# Mutating an antibody against a BolA family regulator

The target was a BolA family transcriptional regulator from Gammaproteobacteria. Its binding site combined several β-strands with the C-terminal tail.

Target sequence: MLDKNIKKILEDNINEAVVEVTGDGSKYTVKIISDVFTGKSKLARHKIIYSYLNKYIQSGEIHALTIISMTKNEISDYS

Starting antibody Fv: VH: QVQLKQSGPGLVQPSQSLSITCTVSGFSLTDYPVHWVRQSPGKGLEWLGVISRSGRGLYNTPFTSRLSINKDNSKSQVFFKMNSLQSNDTAIYYCARAGFIGSLNLQYWGQGTLVTVSA VL: DILLTQSPVILSVSPGERVSFSCRASQSISSNLHWYQQRTNGSPRLLIKYASTLVDGIPSRFSGSGSGTDFTLSINSVESEDIADYYCQQEAQFPLTFGAGTKLELK

Predicted complex (target, then binder):
């Protein structure tokens, strides 16, 4: 499944990333938590993630991609 | 594999304290809060509180005066203590963890600890 | 606190029938609603997260729908192993709260 491939690619290439991927086979949501995003704008974070998924975006296997990227400090201490 | 294992069942006399240890494996206590939920005939499933990633407790309002949750990250242990138990505190007590960082849907549960408060 | 009202209290169905469970929230919780199954002597088992997302390993006969205040869990063809209590839980705010449950039994 493409969602498992997306998860593996991102976890292999982004230091200490924890990734959840949901999708319907063409539209995907990626939730990713890593402290490598510290100090980076939303646009900079998206560029990093897109760079690892470029093959699937260009092929059209990913028709739409929603990215939710956070550092641990951006998540409530209670969740 | 994510696991939460609880210390065994307890018989508690009225006004006494309850202590349960939840020993976790397959994840770090610095990455995930651990929640406590009890289940009783009178009130069903009731969220009691949570120990945060940094070690802070947040407790449901009725329990703030008598509930303390602490942890030891290096031992992978969470400690639940509740004082001044009465008969309506008879319940199964669970520790639980969310399925993903930042979520509050409780995917992983301990086996439960039956606590009976004698009349 | 957000009150979750589940109905009915008991559902009695025959194997193979479709069944639906209702959960109504006292205020809008968007899609921040989760469903659990609990078999006799078991710990709660997460079935559906965020109203409609099936948890890995849960049979596809389970589905969830709704947003806002009205939520539904459905089993499209009940099997004997589905005999259990079913609970909804909200994550919109602390304290986390659960519904009182619906018991599923077979005729």
């Amino acid at each position: 499944m493409l969602d498992k491939n997306i998860k593996k690619i991102l976890e292999d290439n982004i230091n200490e990333a924890v990734v959840e991927v949901t999708g319907d086979g063409s539209k995907y949501t990626v939730k990713i938590i890593s402290d490598v995003f510290t100090g980076k704008s939303k646009l900079a974070r998206h560029k990093i993630i897109y760079s690892y998924l470029n093959k699937y975006i260009q092929s059209g296997e990913i028709h739409a991609l929603t990215i939710i990227s956070m550092t641990k400090n951006e998540i409530s201490d209670y969740s | 594999q994510v696991q939460l294992k609880q210390s065994g069942p307890g018989l508690v006399q009225p006004s006494q304290s309850l202590s349960i240890t939840c020993t976790v494996s397959g994840f770090s206590l610095t990455d995930y809060p651990v929640h406590w939920v009890r289940q009783s005939p009178g009130k069903g499933l009731e969220w009691l509180g949570v120990i945060s990633r940094s070690g802070r407790g947040l407790y449901n309002t009725p329990f703030t005066s008598r509930l303390s949750i602490n942890k030891d990250n290096s031992k992978s242990q969470v400690f639940f203590k509740m004082n001044s138990l009465q008969s309506n505190d008879t319940a199964i007590y669970y520790c639980a963890r969310a399925g993903f960082i930042g979520s509050l849907n409780l995917q992983y549960w301990g086996q439960g600890t039956l606590v009976t408060v004698s009349a | 606190d957000i009150l979750l009202t589940q109905s009915p209290v008991i559902l009695s169905v025959s194997p193979g029938e479709r069944v639906s469970f209702s959960c109504r929230a006292s205020q809008s919780i968007s899609s921040n609603l989760h469903w659990y199954q609990q078999r006799t002597n078991g710990s709660p088992r997460l079935l559906i997260k965020y109203a409609s997302t099936l948890v890995d390993g849960i049979p596809s006969r389970f589905s969830g729908s709704g947003s806002g205040t009205d939520f539904t869990l459905s089993i499209n063809s009940v099997e004997s192993e589905d005999i259990a209590d079913y609970y909804c839980q909200q994550e919109a705010q602390f304290p986390l709260t659960f519904g009182a449950g619906t018991k599923l039994e077979l005729k």

All structures, and all gains and losses described here, were computational estimates rather than measurements. Numbering runs sequentially along each chain, and antibody residues are labelled heavy or light.

Initially, CDR-H2 held the target's tail around D77 and Y78. In CDR-H3, heavy F100 and heavy I101 covered target strand residues V18 and I33, while framework residue light K49 formed a salt bridge with target E20. Each design was made from the incumbent, the best sequence so far.

## Design 1: heavy V50R, S52G and R56V

Predicted affinity was lower than at the start. Within CDR-H2, heavy R50 gained a hydrogen bond to the target D77 backbone, but heavy G52 lost serine's bond to that residue and heavy V56 no longer lay against target Y78. Heavy P33 also lost its tail contacts, suggesting a looser grip overall.

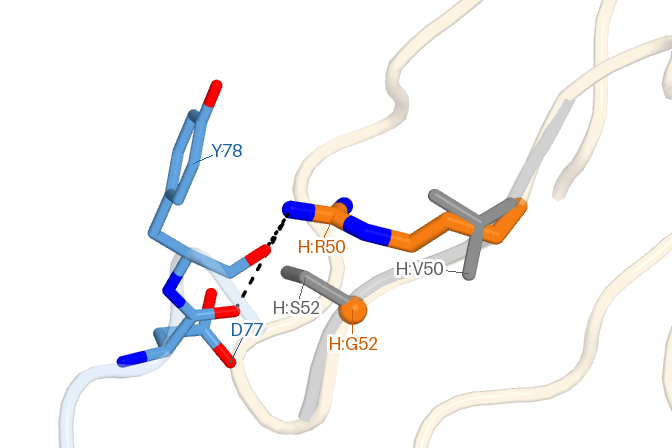
Heavy S52G and V50R by target D77 and Y78, with old side chains gray (overlaid on the new pose), new ones orange and target residues blue. In every panel, a dashed line is a polar contact in that particular model; only those that persist from model to model count as bonds in the text.

## Design 2: heavy H35F and F100Y

This pair scored below the incumbent. Heavy F35 in CDR-H1 only grazed target Y78. Heavy Y100 kept target V18 and E20 but lost V19, K31 and I33, perhaps because its added hydroxyl suited this partly hydrophobic patch poorly.

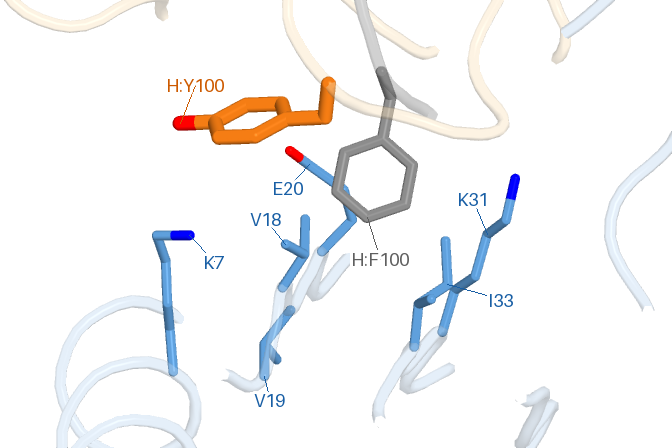
Heavy F100Y among target V18, V19, E20, K31 and I33.

## Design 3: heavy R53H and light T53S

These mutations were predicted to be beneficial and were carried forward. Heavy R53 had hydrogen-bonded to the backbone of target K72, I75 and S76. Histidine instead bonded to the S79 backbone and rested against D77 and S79. In CDR-L2, light S53 gained contact with target T22. Either mutation could have supplied the gain.

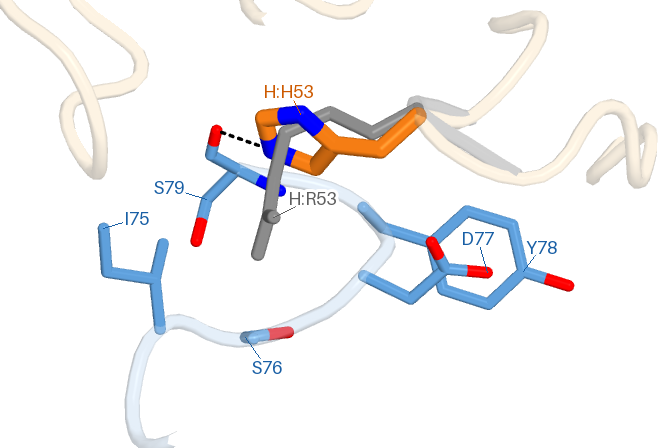
Heavy R53H along target I75 to S79, with the old binder overlaid on the new pose.

## Design 4: heavy G102L, light Y50H and light S53T

The design was predicted to bind worse. In CDR-H3, heavy L102 exchanged glycine's backbone bond with target S79 for packing against K31, I33, M70 and I75. Light H50 in CDR-L2 lost tyrosine's hydrogen bond to target K31. Extra packing apparently did not repay the polar losses.

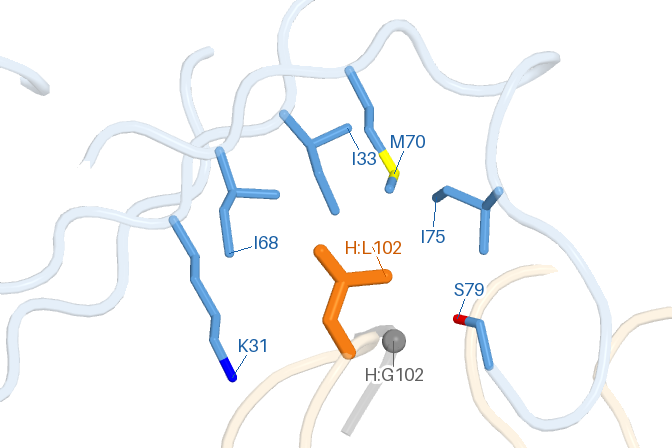
Heavy G102L near target K31, I33, M70, I75 and S79.

## Design 5: light K49Y and S52R

Predicted affinity was far lower. Light Y49 replaced the salt bridge to target E20 with a hydrogen bond and packing, while light R52 remained peripheral. Heavy F100 also lost target V18, V19 and I33. The charge pair may have helped seat the antibody on the strands.

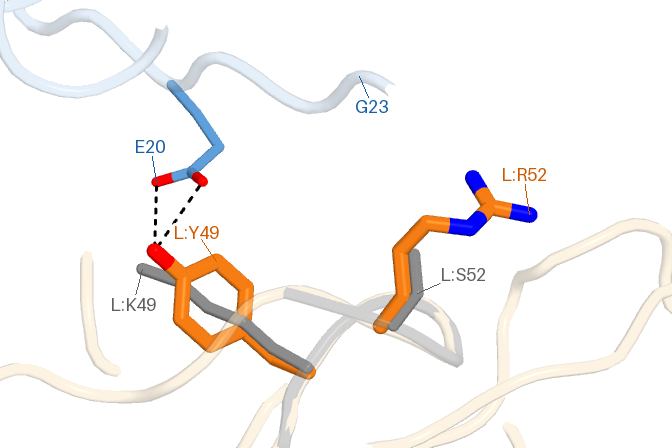
Light K49Y and S52R by target E20 and G23, with the old binder overlaid on the new pose.

## Design 6: heavy P33Y, heavy G57R and light S53L

This combination scored far below the incumbent. The antibody could not be placed reliably, leaving its contacts unknown. Heavy P33 in CDR-H1 had fitted against target Y78 and S79, where tyrosine may have been too bulky.

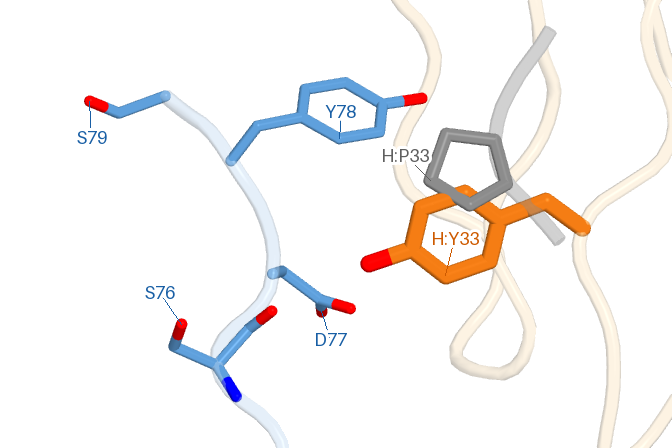
Heavy P33Y beside target S76 to S79.

## Design 7: heavy S52P, light S52A and light S53G

The mutations were predicted to be strongly deleterious. Heavy P52 retained packing but lost the hydrogen bond to target D77, and neighbouring heavy H53 lost its backbone bond there too. Proline may have distorted the loop. Light G53 also gave up target T22.

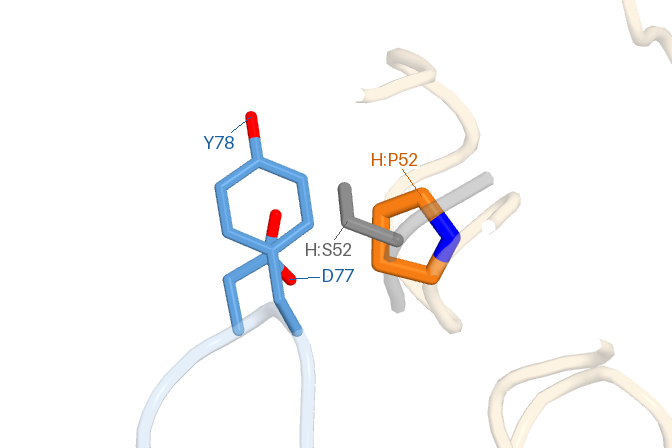
Heavy S52P beside target D77 and Y78.

## Design 8: heavy H53R, G102Q and L104N

Predicted affinity was higher, and this became the incumbent. Restored heavy R53 bonded to the backbone of target I75, S76 and S79. Heavy Q102 lost glycine's bond to target S79 but contacted M70 and hydrogen-bonded to K31 and the S76 backbone. Heavy N104 largely withdrew from target S79. Bridging strand and tail plausibly helped, although no mutation was tested alone.

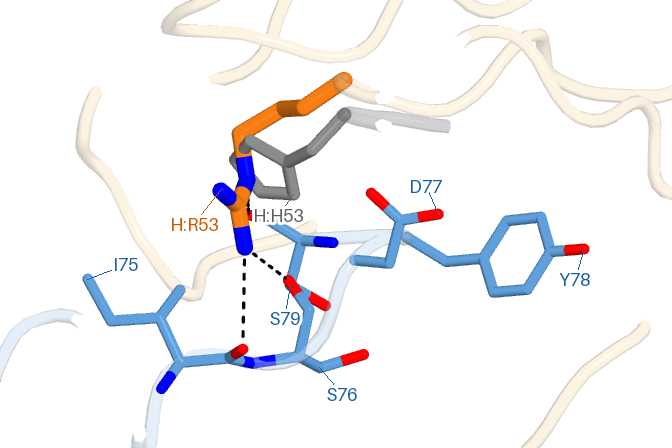
Heavy H53R along target I75 to S79.

## Design 9: heavy R53I and R56Y

The pair was predicted to bind far worse, and no trustworthy complex emerged. Isoleucine could not supply the side-chain hydrogen bonds of heavy R53, nor tyrosine the salt bridge that heavy R56 made with target D77 in the incumbent. Either loss may have mattered.

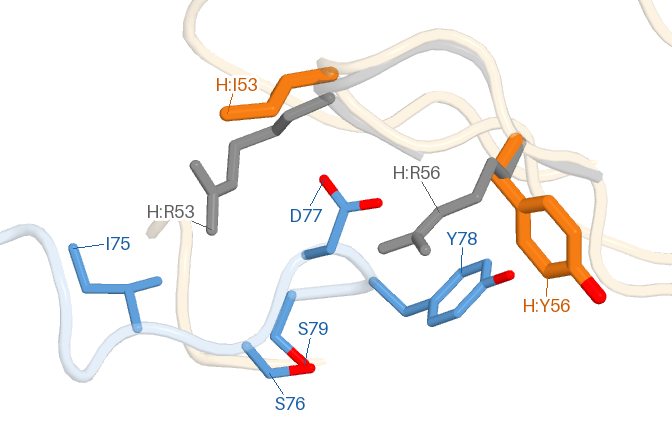
Heavy R53I and R56Y overlaid on the earlier pose, by target I75 to S79.

## Design 10: heavy R56Y, G57Y and N104Y

These tyrosines scored far below the incumbent, with the binding geometry unresolved. Heavy R56 had paired with target D77, whereas heavy G57 and heavy N104 had only skimmed the tail. Lost charge and crowding were both possible causes.

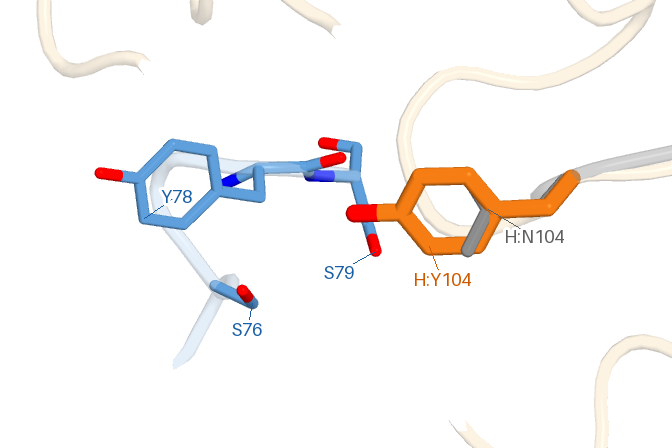
Heavy N104Y overlaid on the earlier pose, by target S76, Y78 and S79.

## Design 11: heavy R53L, heavy L58I and light Y50K

Predicted affinity was much lower. Heavy L53 lost arginine's bonds to the backbone of target I75, S76 and S79. Light K50 replaced a hydrogen bond to target K31 with a nearby positive charge, probably a repulsive one. Heavy I58 preserved leucine's contact with target Y78.

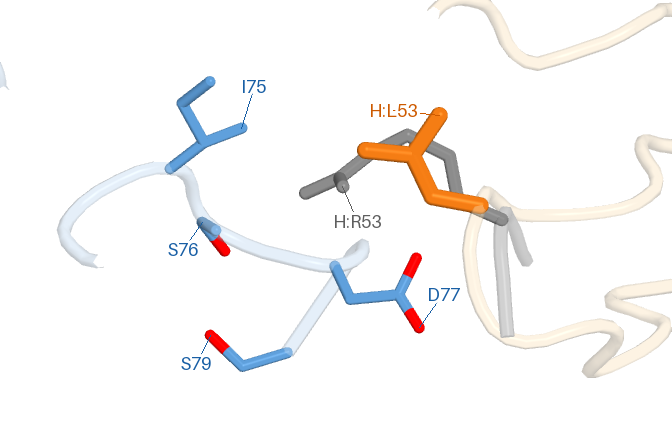
Heavy R53L near target I75, S76, D77 and S79.

## Design 12: heavy I101G, heavy S103T and light S53T

This set was predicted to be strongly deleterious and gave no dependable pose. Glycine removed the heavy I101 side chain that had covered target I33 and I75, a likely cost. The threonines replaced serines that had hydrogen-bonded to target K31 and G23.

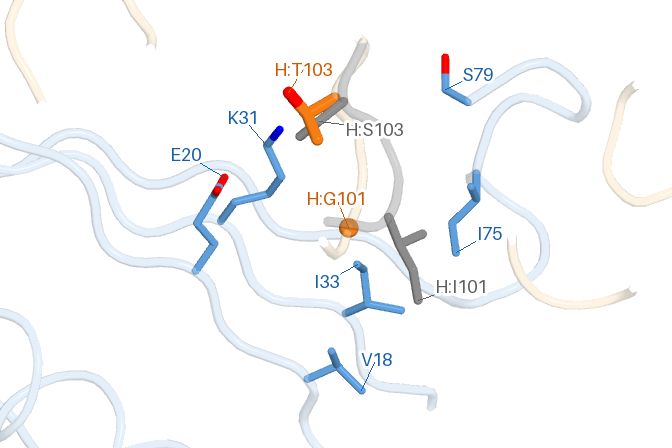
Heavy I101G and S103T overlaid on the earlier pose, near target K31, I33 and I75.

## Design 13: heavy S52A, R56G and F100Y

The design scored far below the incumbent. Target D77 lost its hydrogen bond from heavy S52 and its salt bridge from heavy R56. Heavy Y100 lost target V18, K31 and I33, again suggesting that phenylalanine fitted the strands better.

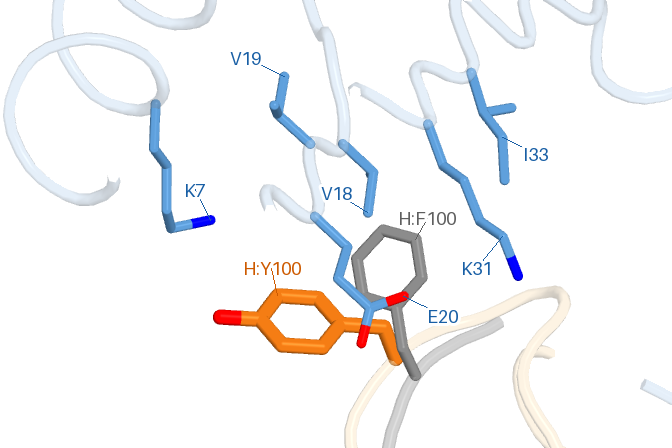
Heavy F100Y against target V18, V19, E20, K31 and I33.

## Design 14: heavy I101V, heavy Q102L and light D56Q

Binding was predicted to be worse. The shorter heavy V101 no longer reached target I75. Heavy L102 packed broadly but lost glutamine's hydrogen bonds, echoing the trade in design 4. Light D56 had been marginal, and its replacement made no steady contact.

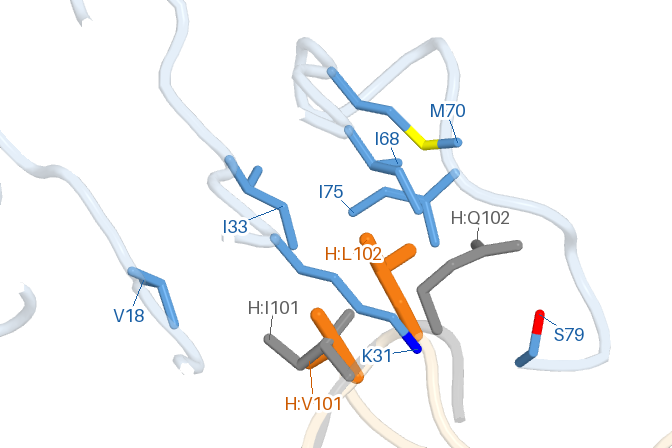
Heavy Q102L and I101V near target K31, I33, M70 and I75.

## Design 15: heavy S52W, heavy R53K and light Y50N

Predicted affinity was far lower, and the antibody's placement was uncertain. Tryptophan may have crowded target D77 and Y78. Lysine kept the charge of heavy R53 without its branched array of hydrogen-bond donors, and light N50 removed a ring from beside target T22.

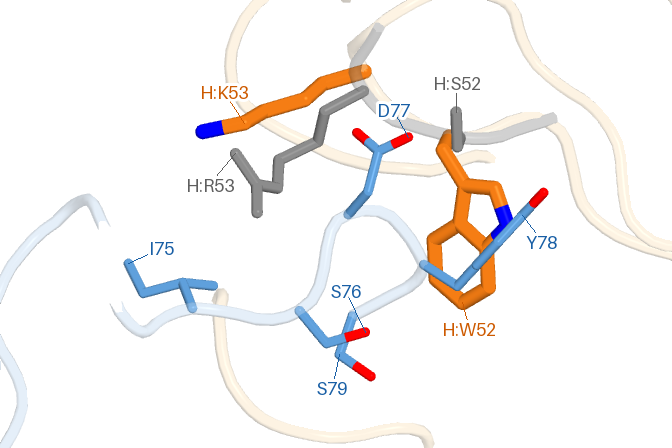
Heavy R53K and S52W overlaid on the earlier pose, along target I75 to S79.

## Design 16: heavy S52G, heavy I101W and light S31T

This design scored above the incumbent and replaced it. Heavy W101 kept target I33 and I75 and extended to V18, plausibly covering the hydrophobic patch more fully. Heavy G52 lost its bond to target D77, but heavy R53 gained a backbone bond there, as did heavy Q102 with target S79. Light position 31 in CDR-L1 made no steady contact before or after. Heavy S52G had also appeared in design 1, so its own effect remained unclear.

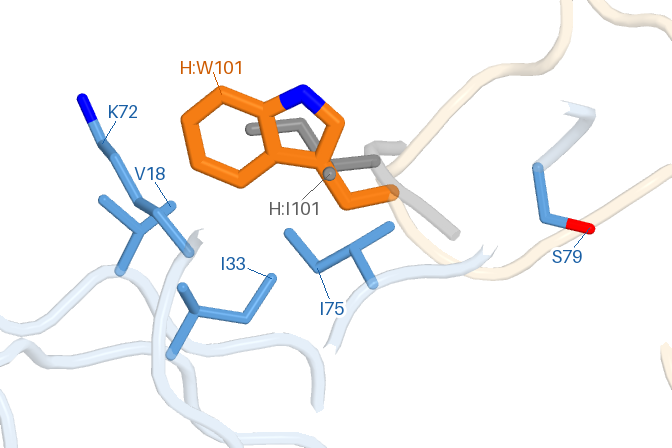
Heavy I101W near target V18, I33 and I75.

## Design 17: heavy Q102G, heavy N104L and light S53T

These reversions were predicted to be strongly deleterious. Heavy G102 surrendered target M70 and the bonds to K31, S76 and S79, while light T53 lost target T22 and G23. Heavy L104 regained packing against target S79, apparently too little compensation.

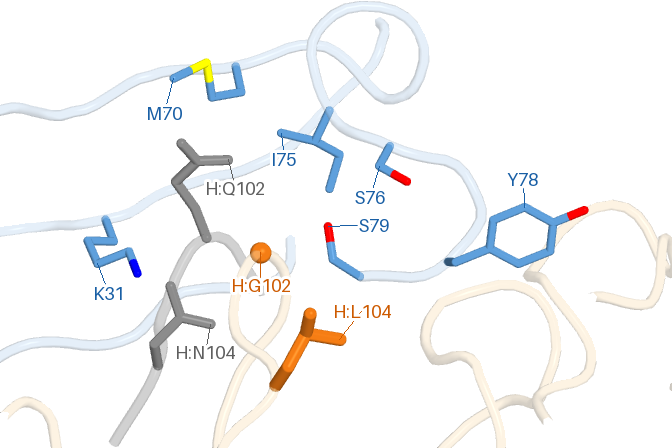
Heavy Q102G and N104L near target K31, M70, S76 and S79.

## Design 18: heavy W101I and light Y50Q

The pair was predicted to bind much worse. Heavy I101 fell short of target V18, and light Q50 kept target T22 but lost the bond to K31. Either missing aromatic side chain could have accounted for the drop.

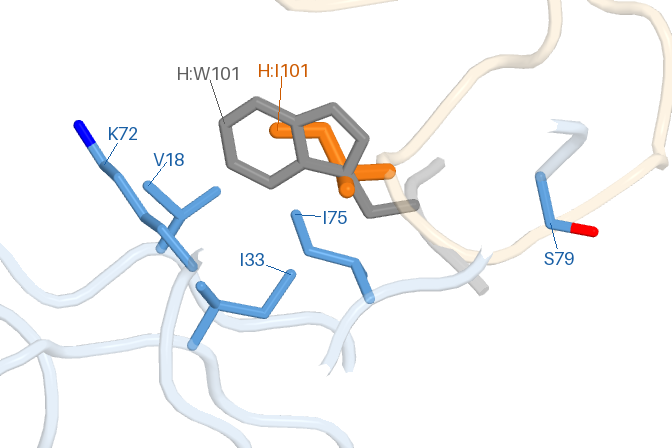
Heavy W101I near target V18, I33 and I75.

## What the predictions favored

Design 16 was best overall and scored far above the start. It carried heavy S52G, I101W, G102Q and L104N, with light S31T and T53S.

Final sequence: VH: QVQLKQSGPGLVQPSQSLSITCTVSGFSLTDYPVHWVRQSPGKGLEWLGVIGRSGRGLYNTPFTSRLSINKDNSKSQVFFKMNSLQSNDTAIYYCARAGFWQSNNLQYWGQGTLVTVSA VL: DILLTQSPVILSVSPGERVSFSCRASQSISTNLHWYQQRTNGSPRLLIKYASSLVDGIPSRFSGSGSGTDFTLSINSVESEDIADYYCQQEAQFPLTFGAGTKLELK

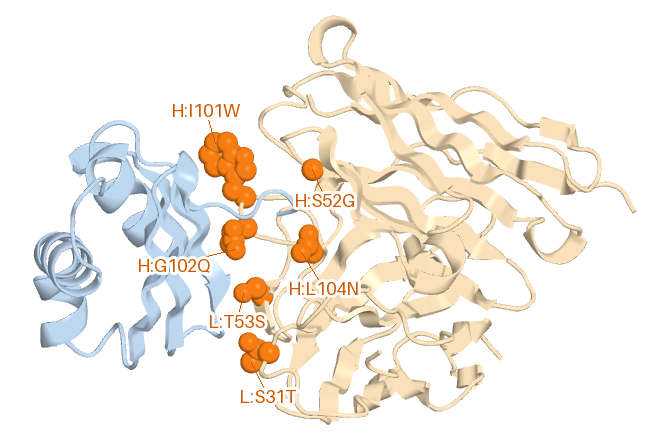
The final complex, with the target pale blue, the binder pale orange and side chains differing from the start as orange spheres.

Because mutations came in groups, individual preferences remained inferences. Along the target's tail, the predictions favored hydrogen bonds to exposed backbone from heavy R53, with histidine also accommodated, and to D77 from heavy S54. Target Y78 was surrounded by heavy P33, V50, R56 and L58 and by light F94.

Over the strands, they favored large aromatics at heavy F100 and W101, with polar heavy Q102 bridging to the tail. Nearby, they favored positive light K49 opposite target E20, hydroxyls from light Y50 and heavy S103 toward target K31, and small light S53 beside target T22 and G23.

The predictions disfavored designs with aliphatic residues at heavy 53, proline or tryptophan at heavy 52, tyrosine at heavy 100, smaller side chains at heavy 101, leucine at heavy 102, or a positive charge facing target K31.